# Designing a nanobody against a bacterial large polyvalent protein associated domain-containing protein

The site on this bacterial large polyvalent protein associated domain-containing protein presents a nonpolar patch, formed by a helix and a strand, with acidic and basic side chains around it. A binder must cover the patch while giving each nearby charge a partner or access to water.

Target sequence: MSADGKKKYKIRHAAQQVAQRVKEDYPQVKTEIDFETIEAGEDAYVWITVDTPDLIDDVRAAACNYAGDFWEAEDIFIVPRMR

Starting nanobody: QVQLVESGGGLVQAGGSLRLSCAASGRTLSDAIVGWFRQAPGKERESVAAIFAGTGRTHYADSVKGRFTISRDNSKNTVYLQMNSLKPEDTAVYYCAALLAGSSGPGRLDVYWGQGTQVTVSS

In silico complex, binder last:
């Protein structure tokens, strides 16, 4: 596996883990991983659908903390996106 | 509306120092994860350093550890990157980015980027 392929695998794994950890904390959310609409410097989006407006800020904060863990540990910049 | 403005770039000799500033308006950075990225000619933009909300934990790319220090001054709503022992390979446009936990509204805007500041290190 090339160095680029190894990086892509790590990015996919990080995005999946962020999405999974958010769903473990908030089982009612829906998530979608997006590698296509990102901007330069961003590695992936995790789109999070939250139908309960009162929870949106809590969900965003949790997702940002999980994304931050991957940034700190692996230099992978996952961006949670709320919708 | 959030705006990030970088400053402090310039031309410096190898071994020298610069301090970059990332000043925010529209939102406080105290609840943000703020990072510095850089893009050298012909290369992809890469993470350099980050400072995390709450605890103020920091993270550095291996290539800058021991030479660069990220810090935050909440009273000025500004994040700094102190760059010491600069090398020609540090030459790049440096960008700050903020991951905002408290944003609300349609789209749930989560990251903001500055326009960048040029750092050139001559040998």
């Amino acid at each position: 596996m090339s160095a680029d392929g190894k990086k892509k695998y790590k990015i996919r794994h990080a995005a999946q883990q962020v999405a999974q950890r958010v769903k473990e904390d908030y089982p009612q959310v829906k998530t979608e991983i997006d590698f296509e609409t990102i901007e330069a410097g961003e590695d992936a989006y995790v789109w999070i659908t939250v139908d309960t407006p009162d929870l949106i800020d809590d969900v965003r904060a949790a997702a940002c903390n999980y994304a931050g863990d991957f940034w700190e540990a692996e230099d992978i910049f996952i961006v949670p996106r709320m919708r | 509306q959030v705006q990030l403005v970088e400053s402090g770039g310039g031309l410096v000799q190898a071994g020298g120092s610069l301090r970059l500033s990332c000043a925010a308006s529209g939102r406080t950075l105290s609840d943000a994860i703020v990072g510095w990225f850089r893009q050298a000619p012909g290369k992809e933009r890469e993470s350099v350093a980050a400072i995390f909300a709450g605890t103020g934990r920091t993270h550095y790319a291996d290539s800058v550890k021991g030479r660069f220090t990220i810090s935050r001054d909440n009273s000025k709503n500004t994040v700094y990157l102190q760059m010491n022992s600069l090398k020609p390979e540090d030459t790049a446009v440096y960008y700050c980015a903020a991951l905002l936990a408290g944003s609300s509204g349609p789209g749930r805007l989560d990251v903001y980027w500055g326009q960048g500041t040029q750092v050139t290190v001559s040998s």

All structures and binding outcomes here are computational estimates, and none has been measured. Residues are numbered sequentially along each chain, without an antibody numbering scheme.

The starting nanobody is the first working design. Its I33, F37, A50 and F52 surround target W71, while its F37, V111 and W113 cover target F77. Binder R57 forms salt bridges with target D69 and E72, and binder D110 forms one with target R60.

1. I33G+F52T is expected to hurt binding. In the working design, I33 in CDR1 and F52 in CDR2 both rest against target W71, and F52 also meets target G68 and E72. The variant cannot be placed reliably on the target. Both changes remove nonpolar surface, which may leave the tryptophan poorly covered.

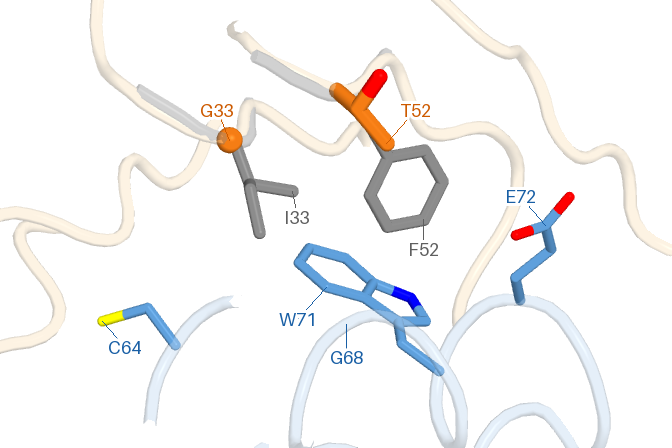
I33G+F52T is laid onto the earlier pose near target G68, W71 and E72, with old side chains gray, new ones orange and target residues blue. The close-ups each come from a single predicted structure, whose polar contacts are dashed; the discussion ignores those that don't recur across predictions.

2. A50L+L99W scores below the working design. Binder A50 in CDR2 lies against target W71, and binder L99 in CDR3 against target C64. The new contacts are uncertain, but enlarging side chains that already touch the target could crowd the interface at either position.

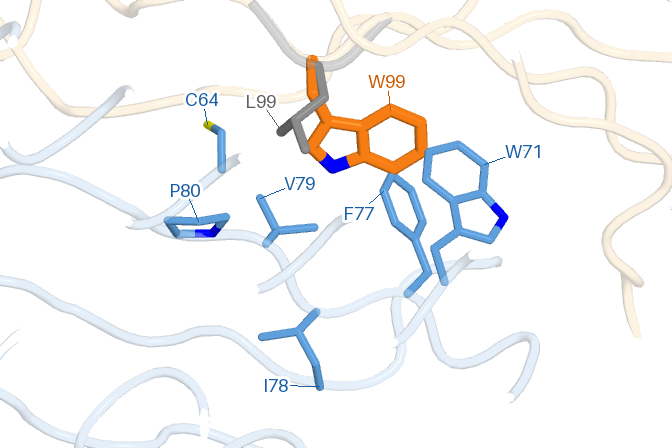
L99W is laid onto the earlier pose near target C64, W71, F77 and V79.

3. With V34Y+H59K, predicted binding is reduced. Binder V34 in CDR1 only grazes target W71, whereas H59 in CDR2 sits against target E72 and hydrogen bonds to its backbone. No dependable pose emerges. Lysine suits an acidic neighbor in charge but may miss the histidine's geometry, and the bulky tyrosine could equally be responsible.

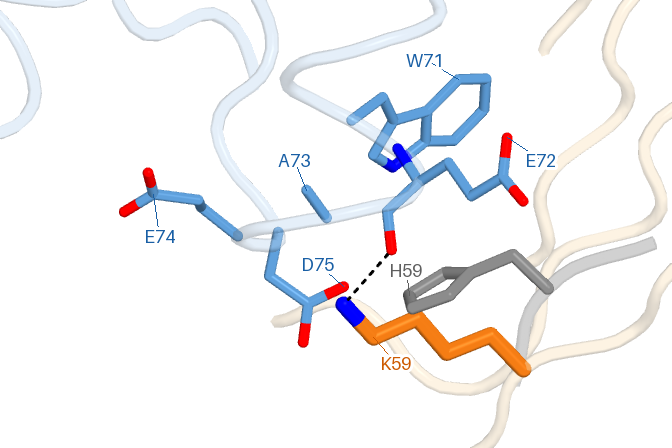
H59K is shown with target W71, E72 and D75.

4. A53V+R108E underperforms in silico. Binder A53 in CDR2 has no stable target contact, and R108 in CDR3 merely brushes target R81 and M82. These sparse contacts do not explain the loss, and the variant's placement is unresolved.

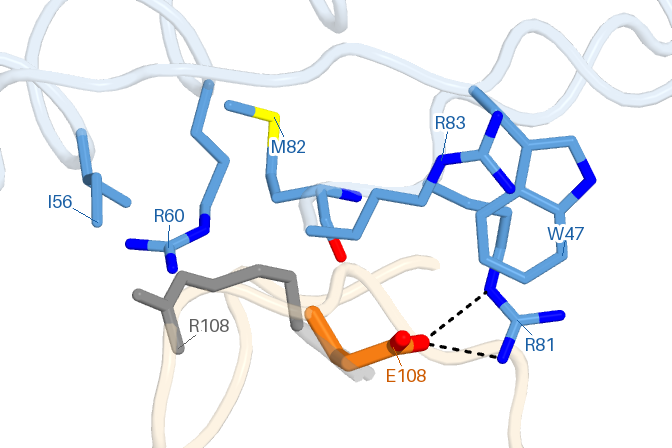
R108E is shown with target R60, R81, M82 and R83.

5. L99N+G102E lowers predicted binding. Within CDR3, L99 contacts target C64, while G102 skims target D57 and R60. The model gives no trustworthy arrangement for their replacements. Asparagine may be too polar for the leucine's surroundings, or glutamate may restrict a loop that relies on glycine's flexibility.

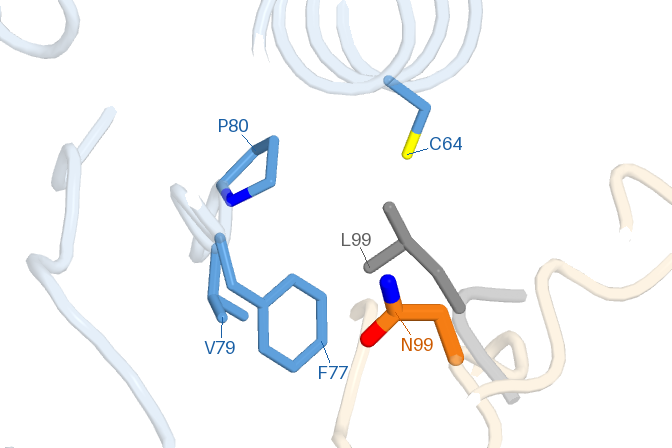
L99N is shown with target C64, F77, V79 and P80.

6. R108Y scores below the working design. The binder's arginine touches target R81 and M82 only lightly, and the tyrosine variant has no well-defined pose. Removing a positive charge near a target arginine might seem favorable, so the contacts leave this result unexplained.

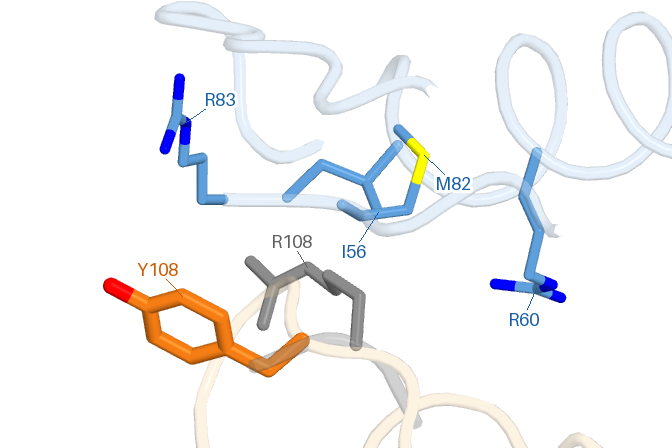
R108Y is shown with target I56, R60, M82 and R83.

7. F52W is expected to hurt. Binder F52 lies along the target helix at G68, W71 and E72. Tryptophan preserves aromatic character, yet its contacts cannot be assigned with confidence. Its larger ring system may fit this stretch of helix less well.

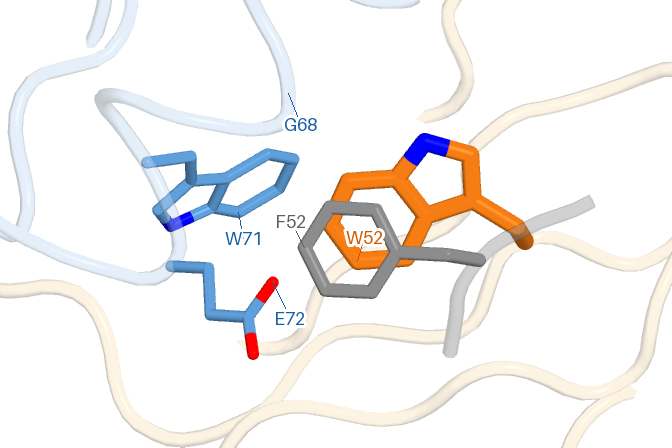
F52W is shown with target G68, W71 and E72.

8. I33V+S103Q underperforms the working design in silico. Binder I33 leans on target W71, and S103 in CDR3 hydrogen bonds through its backbone to target R60. With the new pose uncertain, either the shorter reach of valine or a loop disturbed by glutamine is a plausible cause.

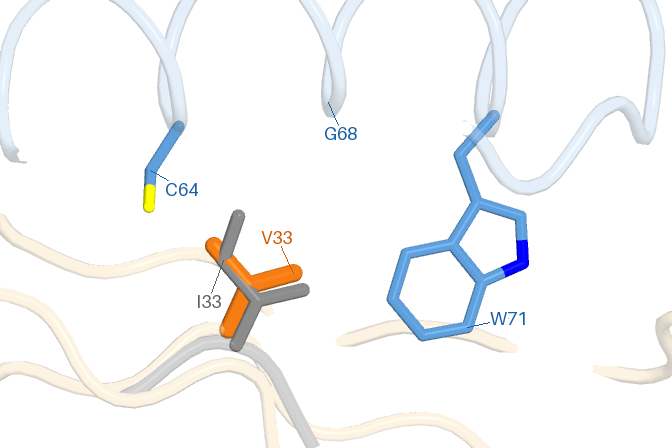
I33V is shown with target C64, G68 and W71.

9. For G35L+G102Q, predicted binding falls. Binder G35 in CDR1 just reaches target W71, and binder G102 makes glancing contact with target D57 and R60. The variant has no reliable placement. Replacing glycines adds bulk and limits backbone angles, which either position might tolerate poorly.

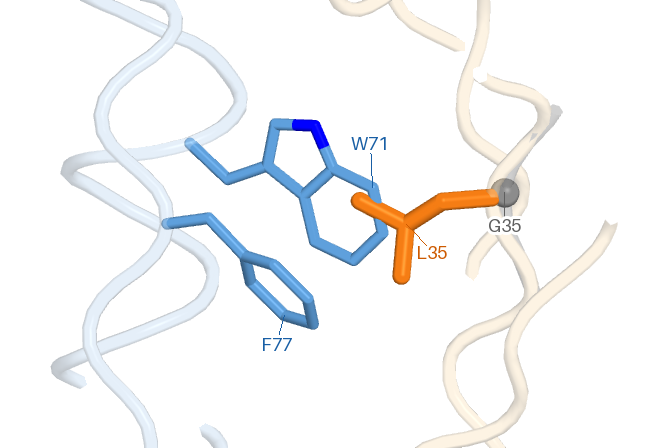
G35L is laid onto the earlier pose near target W71 and F77.

10. V111L scores below the working design. V111 in CDR3 nestles against F77 and V79 on the target strand. Leucine is also nonpolar but is longer and branches farther from the backbone. A shape mismatch is plausible, although the modelled complex is too uncertain to show one.

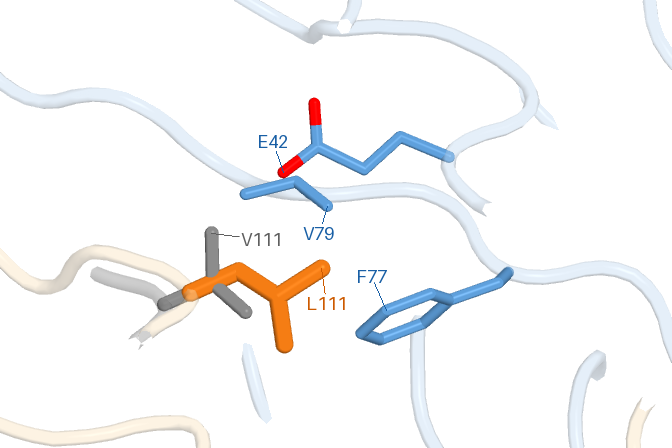
V111L is laid onto the earlier pose near target E42, F77 and V79.

11. L100D+G102S scores far above the working design, and both CDR3 changes are carried forward. Binder D100 grazes target R60, as the leucine did, while S102 loses the glycine's faint contacts with target D57 and R60. These contacts do not explain so large a gain. Aspartate may complement the arginine's charge at a distance, and serine may steady the loop, but neither change is tested alone.

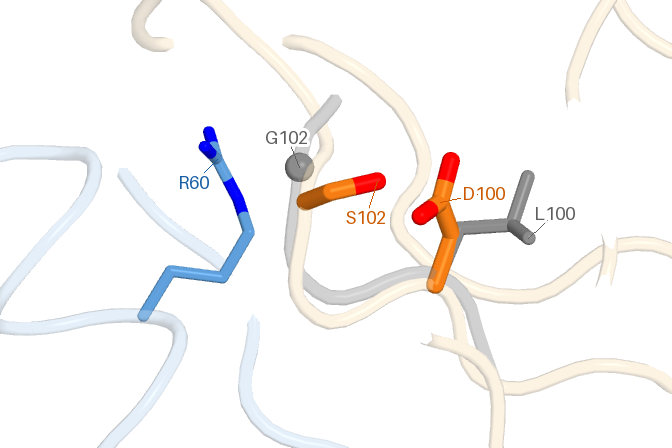
L100D+G102S is shown with target R60.

12. R108G reduces predicted binding relative to the new working design. Binder R108 now brushes only target M82, and glycine makes no lasting contact. Since tyrosine also underperforms here, arginine may support the binder's own loop in a way that target contacts do not reveal.

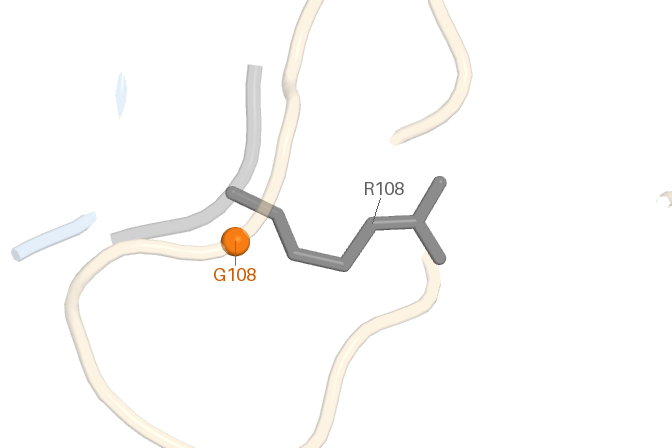
R108G is shown with no target residue close enough to draw.

13. V111L, now made alongside D100 and S102, scores far below the working design. The binder's valine still sits against target F77 and V79, and leucine again leaves the pose undetermined. A loss in both backgrounds strengthens the inference that valine's compact shape matters.

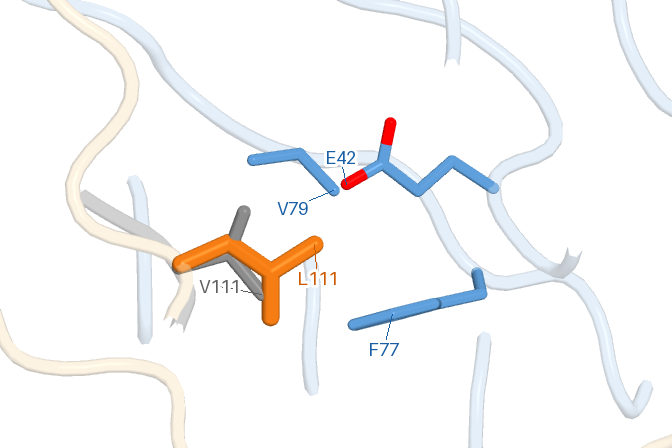
V111L is overlaid on the earlier pose beside target E42, F77 and V79.

14. P106G+V111L is expected to hurt greatly. In the working design, P106 in CDR3 contacts target I56, and binder V111 contacts target F77 and V79. The variant's contacts are unclear. Glycine could loosen the loop, but V111L alone already causes a large predicted loss, so the effect of P106G is unknown.

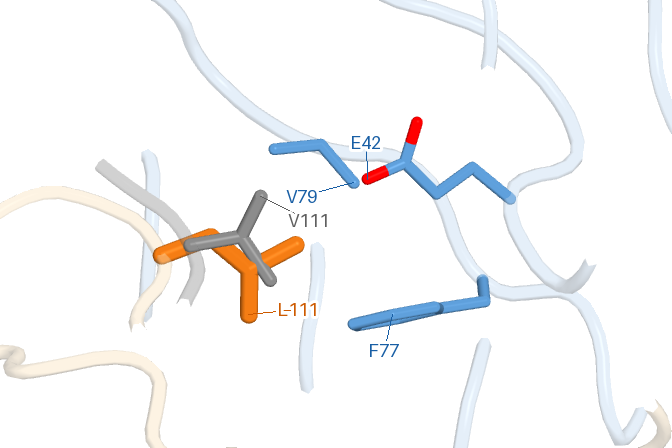
V111L is shown with target E42, F77 and V79.

15. A53V outperforms the working design in silico and is carried forward. Neither residue at this CDR2 position holds a target contact. Elsewhere, binder L99 gains contact with target V79, while binder F52 loses contact with target W71, suggesting an indirect adjustment of the fit. The result also points to R108E as the liability in variant 4, although the background differs.

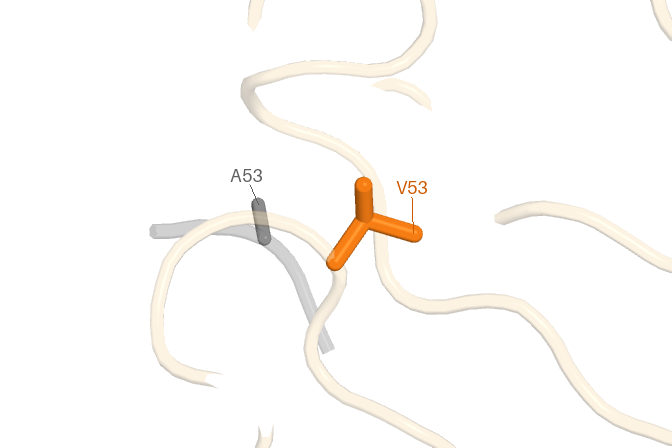
A53V is shown with no target residue close enough to draw.

16. With S104D, predicted binding is reduced. S104 in CDR3 lightly touches target D57 and R60, whereas aspartate grazes only R60. Binder D110 loses its salt bridge with target R60, and binder L99 trades target V79 for C64. The added carboxylate may shift the loop or compete for the arginine without forming a good ion pair itself.

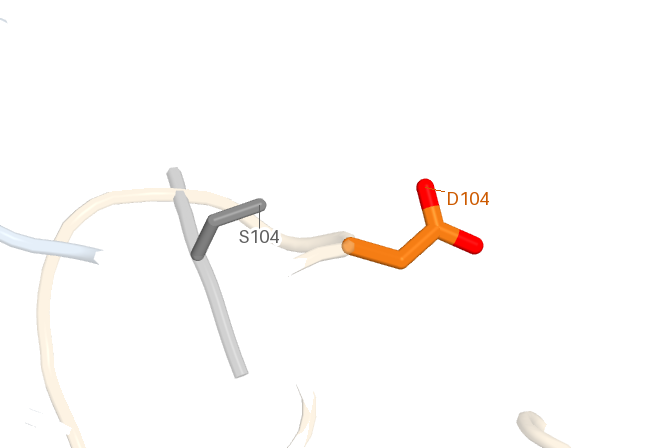
S104D is shown with the old binder laid onto the new pose and no target residue close enough to draw.

The best design overall carries A53V+L100D+G102S. It scores far above the starting nanobody, and its interface is predicted with moderate confidence.

Final nanobody: QVQLVESGGGLVQAGGSLRLSCAASGRTLSDAIVGWFRQAPGKERESVAAIFVGTGRTHYADSVKGRFTISRDNSKNTVYLQMNSLKPEDTAVYYCAALDASSSGPGRLDVYWGQGTQVTVSS

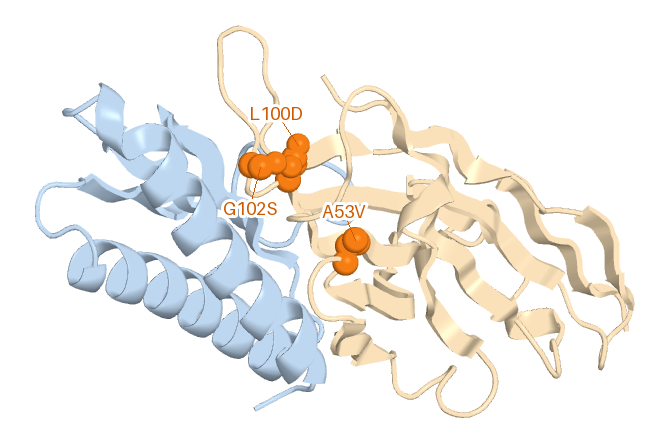
The whole final complex shows the target in pale blue and the binder in pale orange, with the side chains of A53V+L100D+G102S as orange spheres.

The predictions favor a closely fitted nonpolar center. Binder I33, F37, A50 and L99 cover target W71, and binder F37, A97, L99, V111 and W113 cover target F77. Valine is preferred to leucine at binder position 111, and phenylalanine to tryptophan at position 52 against the target helix, so extra bulk is best avoided at both.

Around this center, the modelled interface uses matched polar groups. Binder R57 pairs with target D69 and E72, binder S47 and H59 hydrogen bond to target D75, and binder D110 bridges target R60 and R81. Support for these roles comes from the structures, since none of these binder residues is changed alone.

At the margins, the predictions favor binder V53, the combination of D100 and S102, and keeping R108 despite its closeness to the like charge of target R60. They disfavor aspartate at binder position 104, where a seemingly complementary charge comes at the cost of an existing salt bridge.